# Exploring substitutions in a nanobody against a cupin protein

The target was a cupin domain-containing protein from Bacillaceae.

Target sequence: MTIKKAEESQTFNDARFTKNILFKEEGTTAFILNFLPGQTLPPHPHPGAHVYLFVMEGSGICTIDNEKHDISAKDVIHCEDKQILSVENNGHAPLSIYVVLAKKS

Starting nanobody, numbered sequentially along the chain: QVQLQESGGGLVQAGGSLRLSCAGSGRLSDFRAVAWFRQAPGKEREFVSSIKWKLGYTVYRDSVKGRFTIARDNAANAVYLQMNSLKPEDTAVYYCAAAEGRSHFDYWGQGTQVTVSS

In silico complex, binder last:
Amino acid sequence: MTIKKAEESQTFNDARFTKNILFKEEGTTAFILNFLPGQTLPPHPHPGAHVYLFVMEGSGICTIDNEKHDISAKDVIHCEDKQILSVENNGHAPLSIYVVLAKKS
Amino acid sequence: QVQLQESGGGLVQAGGSLRLSCAGSGRLSDFRAVAWFRQAPGKEREFVSSIKWKLGYTVYRDSVKGRFTIARDNAANAVYLQMNSLKPEDTAVYYCAAAEGRSHFDYWGQGTQVTVSS
Repeated sequence: MTIKKAEESQTFNDARFTKNILFKEEGTTAFILNFLPGQTLPPHPHPGAHVYLFVMEGSGICTIDNEKHDISAKDVIHCEDKQILSVENNGHAPLSIYVVLAKKS
Repeated sequence: QVQLQESGGGLVQAGGSLRLSCAGSGRLSDFRAVAWFRQAPGKEREFVSSIKWKLGYTVYRDSVKGRFTIARDNAANAVYLQMNSLKPEDTAVYYCAAAEGRSHFDYWGQGTQVTVSS
């Protein structure tokens, strides 16, 4: 059993979003993405893996296959491996998202 | 309805220090987080630092980390921003803000001017 305090992985860079890995196991990676206002995660797929996102703090826009969705704290999102995912912090406050990549078996 | 009031701004030479204070008309400990934002002329308001009241976790934007320190004082019902090694690029109006929930900052002060001359 390993316990980590998620707030300790909420670190921010002025130039670009940050990615802080919490757990990396065979087939599964869990991490936190952190965005200052205006920062983005570019559109991309995750071949062979399901993507689960939980918005910890803040708000923004999550785009899946060109469909934009407003997201805010406590939202839970699932993205399938072939879908194109992007994220933008279009708010005024920092945005932090817990993410799990789960390899399809 | 909580009102926030900033103080401690002023004119300072580059390399100098200032301490900003944020006071609330109600208990700041009732908020989830208190933060400092700043806005330079012609620019968007930007996040500077925050502190989560209960456990004291702090967050800083990269450009101020190591120079600025946010602190809470429950007895004084206040939050401070100690600003050291100030640079002309730190010149802005500094705002205190407070959040009840996890998505937004709900309450804002009127701002205090900080001017850093070279």

All structures and changes in binding described here were predicted by a computational model, not measured.

## 1. Tyr57Lys

In the nanobody's CDR2, Tyr57 rested against the target's Glu7. With lysine in its place, the mutant scored far below the starting design, which remained the incumbent. No reliable binding pose emerged. A positive charge might seem suited to a nearby glutamate, but the ring's broad surface probably mattered more.

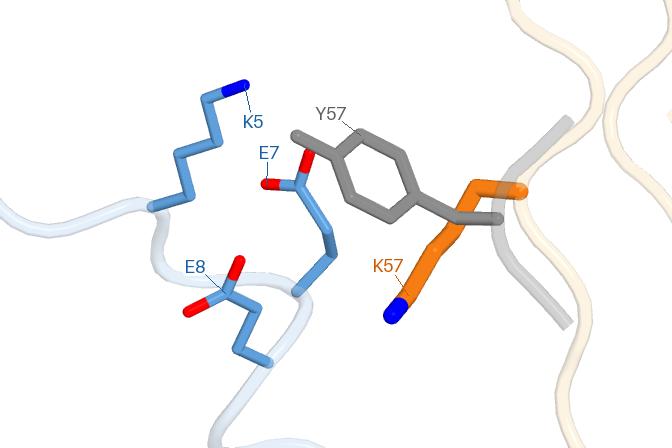
Tyr57Lys near target Lys5, Glu7 and Glu8, with the old side chain gray, the new one orange and the target's residues blue. These views use one predicted model apiece and draw its polar contacts as dashes; the text goes by what most predictions agree on, which may be fewer bonds.

## 2. Arg102Asn

Asparagine replaced CDR3's Arg102, which touched target Glu57 and Ala73 and shared a backbone-to-backbone hydrogen bond with Gly58. The mutant scored about level with the incumbent and was not kept. Asn102 retained the backbone bond and the Glu57 contact but lost Ala73, suggesting that the main chain did the important work here.

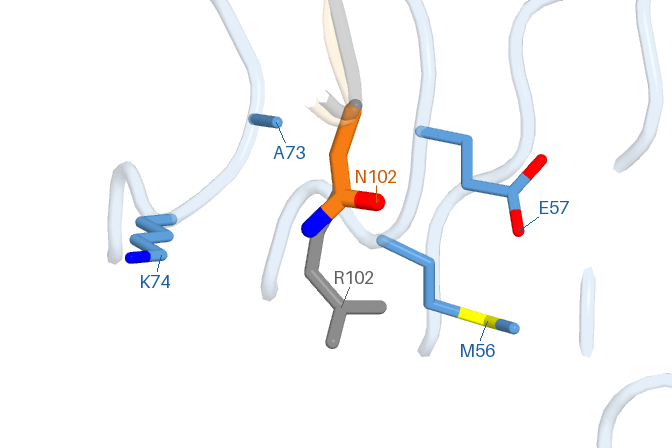
Arg102Asn beside target Met56, Glu57, Ala73 and Lys74.

## 3. Tyr57Val, Val59Ser and Ser103Thr

Before these substitutions, the nanobody's Tyr57 and Val59 lay against target Glu7 and Phe12, respectively, and its Ser103 hydrogen-bonded to the backbone of target Ala73. The combination scored below the incumbent.

Val57 touched target Glu7 and Glu8, the new Ser59 bonded to the backbone of target Gln10 while still meeting Phe12, and Thr103 preserved the Ala73 bond. Losses elsewhere included the salt bridge from nanobody Lys52 to target Glu7. Removing the aromatic ring may have hurt, but no substitution was tested alone.

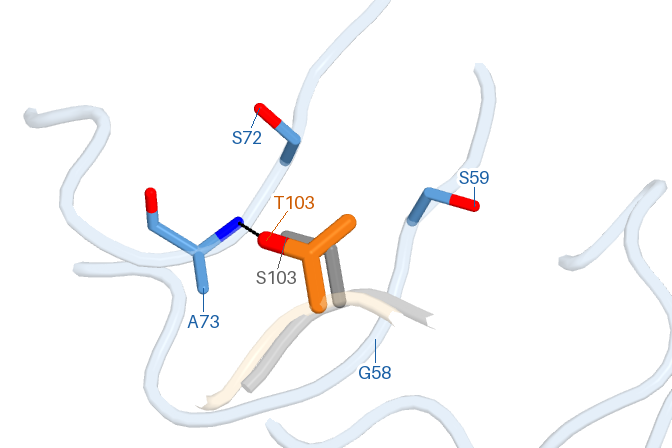
Ser103Thr with target Gly58, Ser59, Ser72 and Ala73.

## 4. Leu55Arg, Val59Gln and Ser103Val

The nanobody's Leu55 had no consistent partner, its Val59 touched target Phe12, and its Ser103 bonded to the backbone of target Ala73. Changed together to arginine, glutamine and valine, they gave a mutant that scored above the incumbent and replaced it.

Gln59 hydrogen-bonded to the backbone of target Glu7 and lay against Gln10 and Phe12. Val103 traded a hydrogen bond for close contact with target Ser72 and Ala73, while Arg55 sat near the similarly charged target Lys5. Nanobody Tyr57 also gained contact with Lys5 and Glu8, although Lys52 lost its bond to target Gln10. Broader packing plausibly outweighed the costs, but this comparison could not divide the credit.

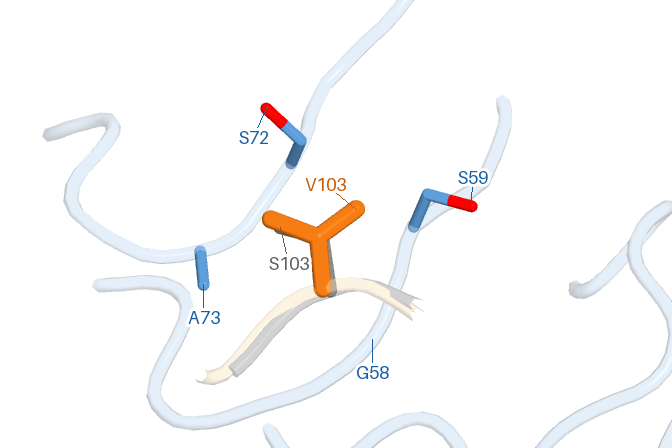
Ser103Val among target Gly58, Ser59, Ser72 and Ala73.

## 5. Val103Leu

The newly adopted Val103, nestled against target Ser72 and Ala73, became leucine. This mutant scored far below the incumbent and could not be placed on the target with confidence. Leucine is longer and branches farther from the backbone, a shape the site may not have accommodated.

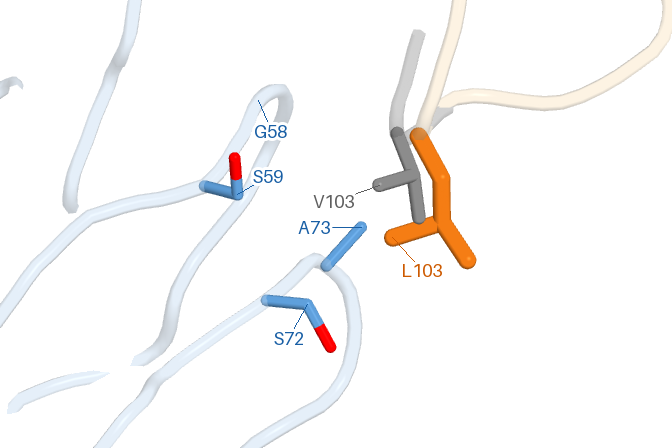
Val103Leu near target Gly58, Ser59, Ser72 and Ala73.

## 6. Val103Ile

Isoleucine was next to replace Val103 beside target Ser72 and Ala73. The two designs scored about the same, and valine stayed. Ile103 touched only Ser72. Because isoleucine matches leucine in size but branches at the beta carbon like valine, shape seemed to matter more than bulk.

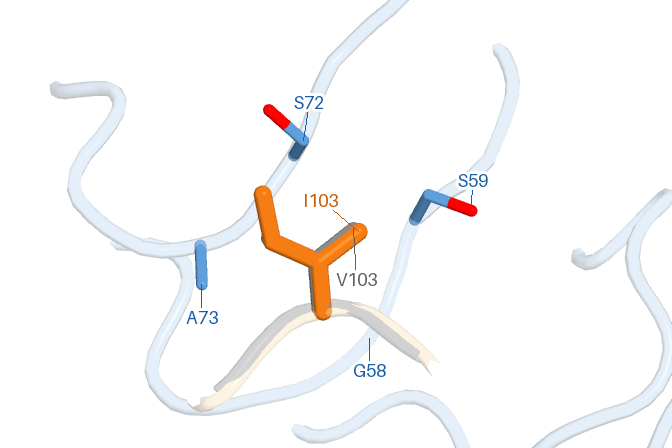
Val103Ile alongside target Gly58, Ser59, Ser72 and Ala73.

## 7. Tyr57Pro

Nanobody Tyr57 now spanned target Lys5, Glu7 and Glu8. Substituting proline sent the score far below the incumbent's. Pro57 reached only Glu7, and a new contact between nanobody Arg55 and that glutamate did not compensate. Proline probably covered too little surface and may also have strained the CDR2 backbone.

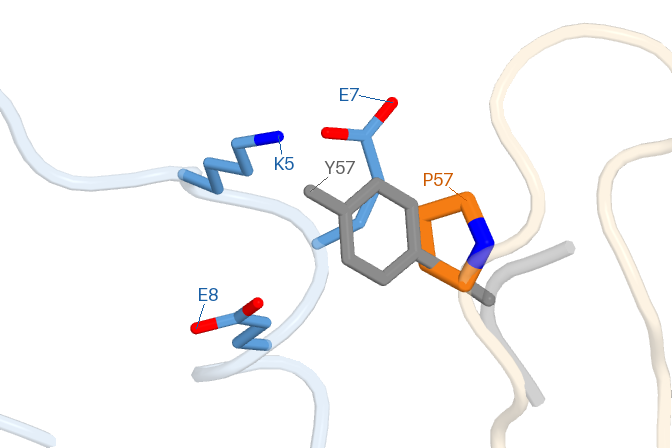
Tyr57Pro with target Lys5, Glu7 and Glu8.

## 8. Tyr57Phe

This substitution removed only the hydroxyl from the ring lying across target Lys5, Glu7 and Glu8. Scoring above the incumbent, the mutant took its place. Phe57 kept the same partners, while nanobody Lys52 regained its hydrogen bond to target Gln10 and Arg55 settled against Glu7. The hydroxyl was apparently dispensable, and its removal may have let the neighboring side chains fit better.

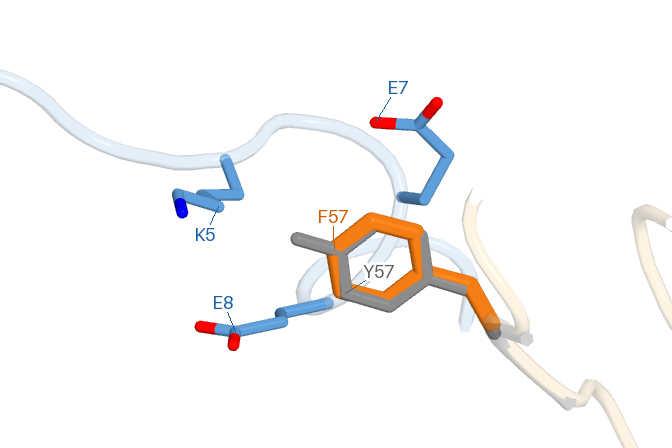
Tyr57Phe beside target Lys5, Glu7 and Glu8.

## 9. Lys52Arg, Phe57Met and Arg102Lys

In the incumbent, Lys52 hydrogen-bonded to target Gln10 and formed a salt bridge with target Glu57. Its Phe57 covered Lys5, Glu7 and Glu8, and its Arg102 bonded to Gly58 and touched Ala73. The triple mutant scored far below it and yielded no trustworthy pose. Conserving charge and hydrophobicity was not enough, perhaps because the shapes changed, though the responsible substitution could not be identified.

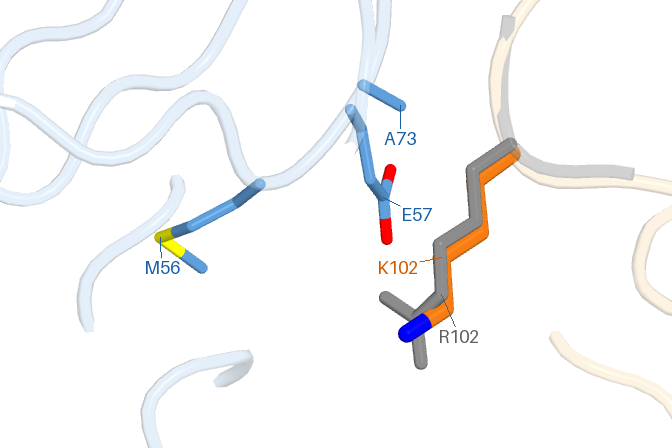
Arg102Lys near target Met56, Glu57 and Ala73.

## 10. Arg102Gln

Nanobody Arg102, with its backbone bond to target Gly58 and its contact with Ala73, was changed to glutamine. The result scored on a par with the incumbent, so arginine remained. Gln102 kept the bond and gave up Ala73, which nanobody Val103 picked up. As with asparagine, the backbone appeared to count for more than the charge.

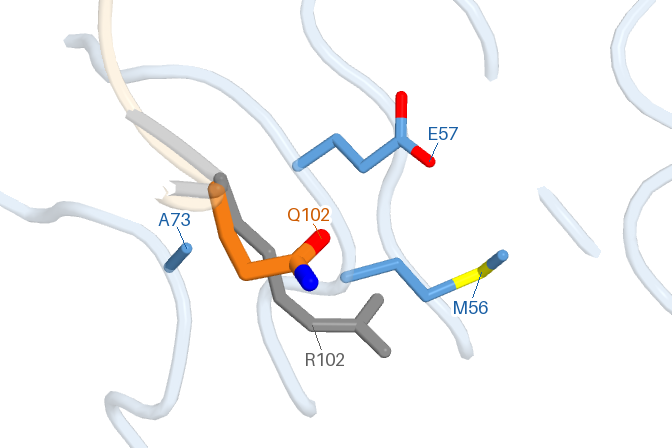
Arg102Gln with target Met56, Glu57 and Ala73.

## 11. Arg32Lys

CDR1's Arg32 formed a salt bridge with target Glu57. The lysine mutant scored far below the incumbent. Lys32 made no lasting contact, and the nanobody also lost hydrogen bonds to target Gln10, Asn13 and the Glu7 backbone. Lysine probably lacked the reach or the broad, flat tip with which arginine engaged Glu57.

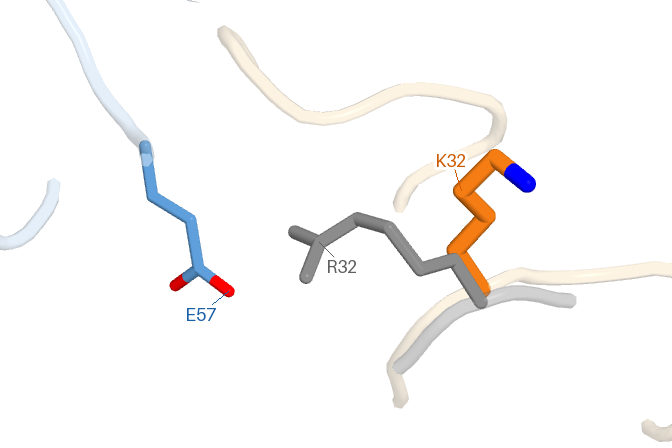
Arg32Lys beside target Glu57.

## 12. Lys52Tyr

Tyrosine replaced nanobody Lys52, which had hydrogen-bonded to target Gln10 and paired with the charge of Glu57. The score fell far below the incumbent's, and the model found no convincing pose. A bulky, neutral ring could not form the salt bridge and may have crowded the site.

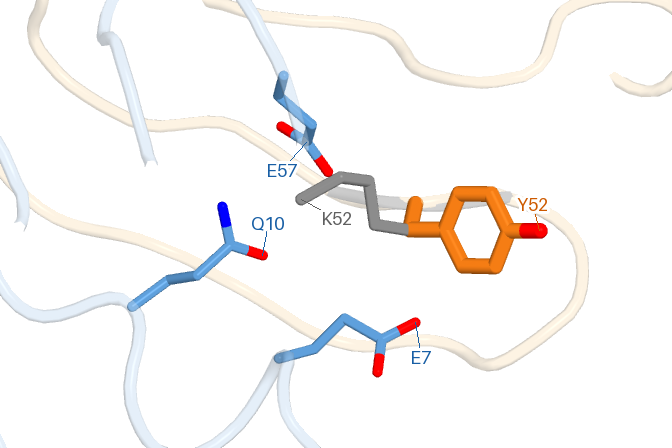
Lys52Tyr, overlaid on the earlier design's pose, with target Glu7, Gln10 and Glu57.

## 13. Arg32Phe, Phe57Arg and Val103Leu

These substitutions affected the nanobody's Arg32, salt-bridged to target Glu57; its Phe57, lying over Lys5, Glu7 and Glu8; and its Val103, touching Ser72. Together they scored far below the incumbent.

Phe32 leaned on Glu57 without a polar bond, Arg57 touched Lys5 and Glu7 and formed a salt bridge with Glu8, and Leu103 met Ser72. Nanobody Lys52 lost its Gln10 bond, and Arg55 its packing against Glu7. Leu103 was a suspect, given its earlier result, but the other substitutions could have contributed.

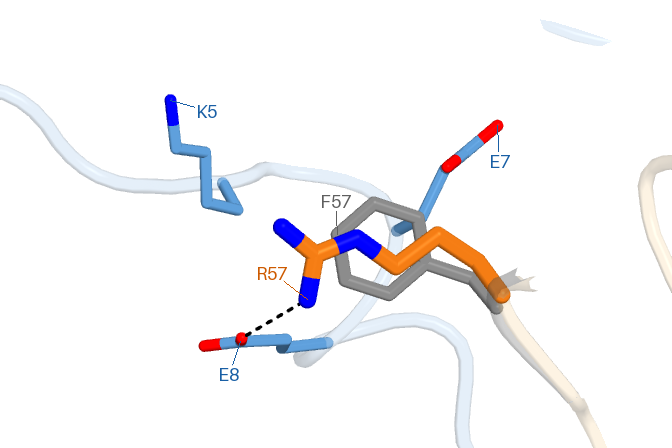
Phe57Arg near target Lys5, Glu7 and Glu8.

## 14. Val103Leu

Leucine alone again replaced Val103, which touched target Ser72, this time in the nanobody carrying Phe57. Once more the mutant scored far below the incumbent, with no dependable pose. The repeat strengthened the inference that leucine's shape fitted poorly here.

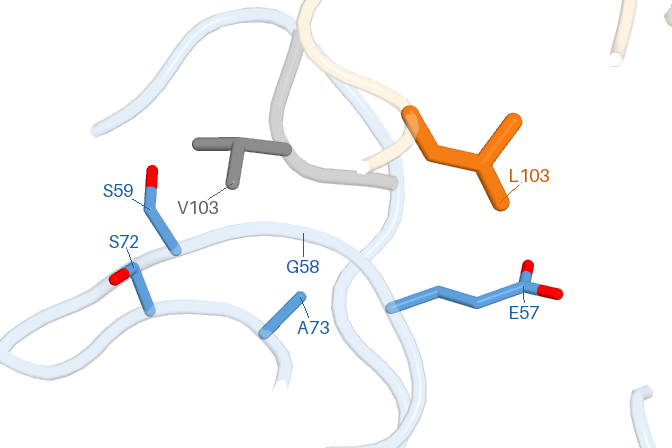
Val103Leu with target Glu57, Gly58, Ser59, Ser72 and Ala73.

## 15. Arg55Ser

Nanobody Arg55, which lay against target Glu7 and formed a salt bridge with it, was shortened to serine. This scored below the incumbent. Ser55 only grazed Glu7, and although nanobody Lys52 gained a salt bridge there, it lost its Gln10 bond, while Gln59 let go of both Glu7 and Gln10. Arginine may therefore have steadied the surrounding CDR2 contacts.

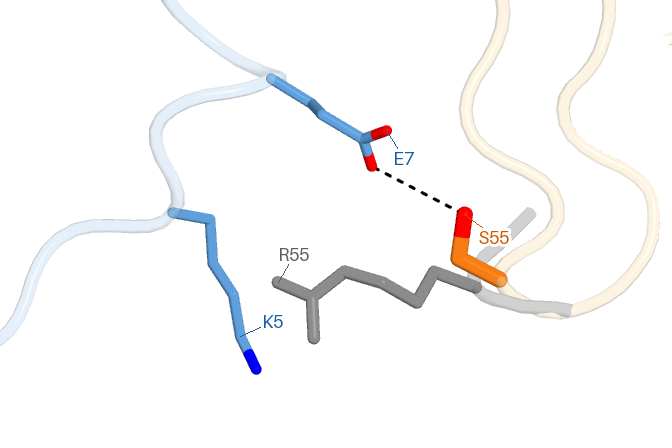
Arg55Ser beside target Lys5 and Glu7.

## 16. Arg32Tyr

Tyrosine took the place of nanobody Arg32, the salt-bridge partner of target Glu57. The mutant scored above the incumbent and succeeded it. Tyr32 both pressed against Glu57 and hydrogen-bonded to it. A rigid ring with a polar tip apparently served better than charge alone, perhaps because nanobody Lys52 already paired with that glutamate.

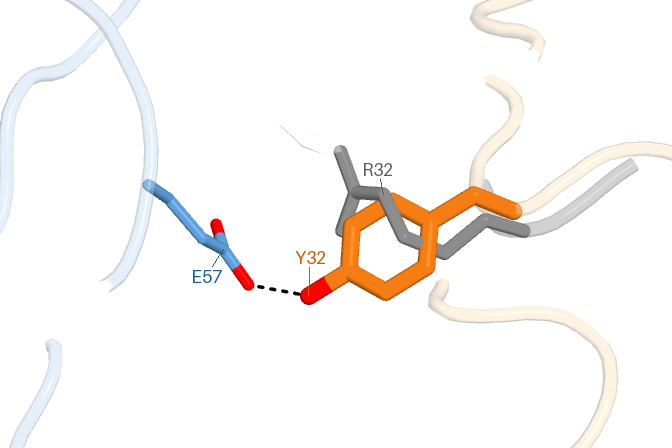
Arg32Tyr next to target Glu57.

## 17. Arg55Leu

Nanobody Arg55 touched and salt-bridged target Glu7, close to the positive Lys5. Restoring the original leucine gave a score below the incumbent's. Leu55 found no stable partner, nanobody Gln59 lost its bond to the Glu7 backbone, and framework bonds to target Asp14 rearranged. As serine had suggested, arginine's link to Glu7 probably outweighed any repulsion from Lys5.

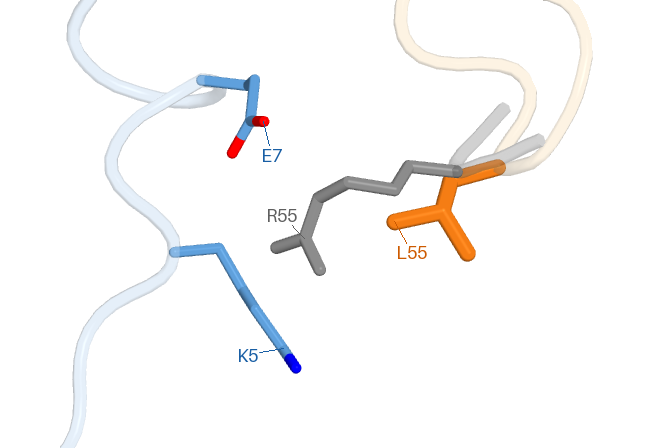
Arg55Leu near target Lys5 and Glu7.

## The final design and what the target favored

The best design was mutant 16, carrying Arg32Tyr, Leu55Arg, Tyr57Phe, Val59Gln and Ser103Val. It scored far above the starting nanobody in predicted binding, and its interface was modelled with confidence.

Final sequence: QVQLQESGGGLVQAGGSLRLSCAGSGRLSDFYAVAWFRQAPGKEREFVSSIKWKRGFTQYRDSVKGRFTIARDNAANAVYLQMNSLKPEDTAVYYCAAAEGRVHFDYWGQGTQVTVSS

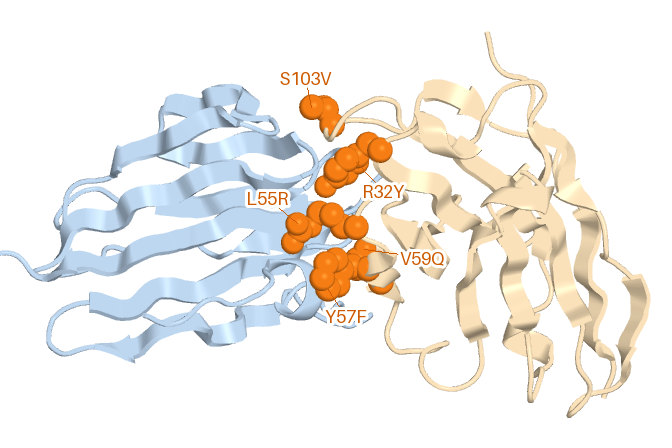
The final complex, with the target pale blue, the nanobody pale orange and the side chains that differ from the start as orange spheres.

Around target Glu57, the predictions favored a hydrogen-bonding aromatic, tyrosine, at nanobody position 32 and a salt-bridging lysine at 52. Along the target's stretch from Lys5 to Phe12, they favored arginine at 55 and a phenylalanine ring at 57. Glutamine at 59 added a bond to the target's backbone, though it was never tested alone.

In CDR3, position 103 suited beta-branched valine or isoleucine against target Ser72, while 102 tolerated asparagine or glutamine, both preserving the backbone bond to target Gly58. The rest of the interface went untested: nanobody Phe37, Phe47, Phe105 and Trp108 met target Leu36 and the His92 to Pro94 loop, and nanobody Arg61, Asp62 and Ser63 gathered around target Asp14.

The predictions argued against leucine at 103, lysine or proline at 57, lysine at 32, tyrosine at 52, and serine or leucine at 55. Overall, they favored side chains whose shape and reach matched the site, which a similar charge or hydrophobicity did not guarantee.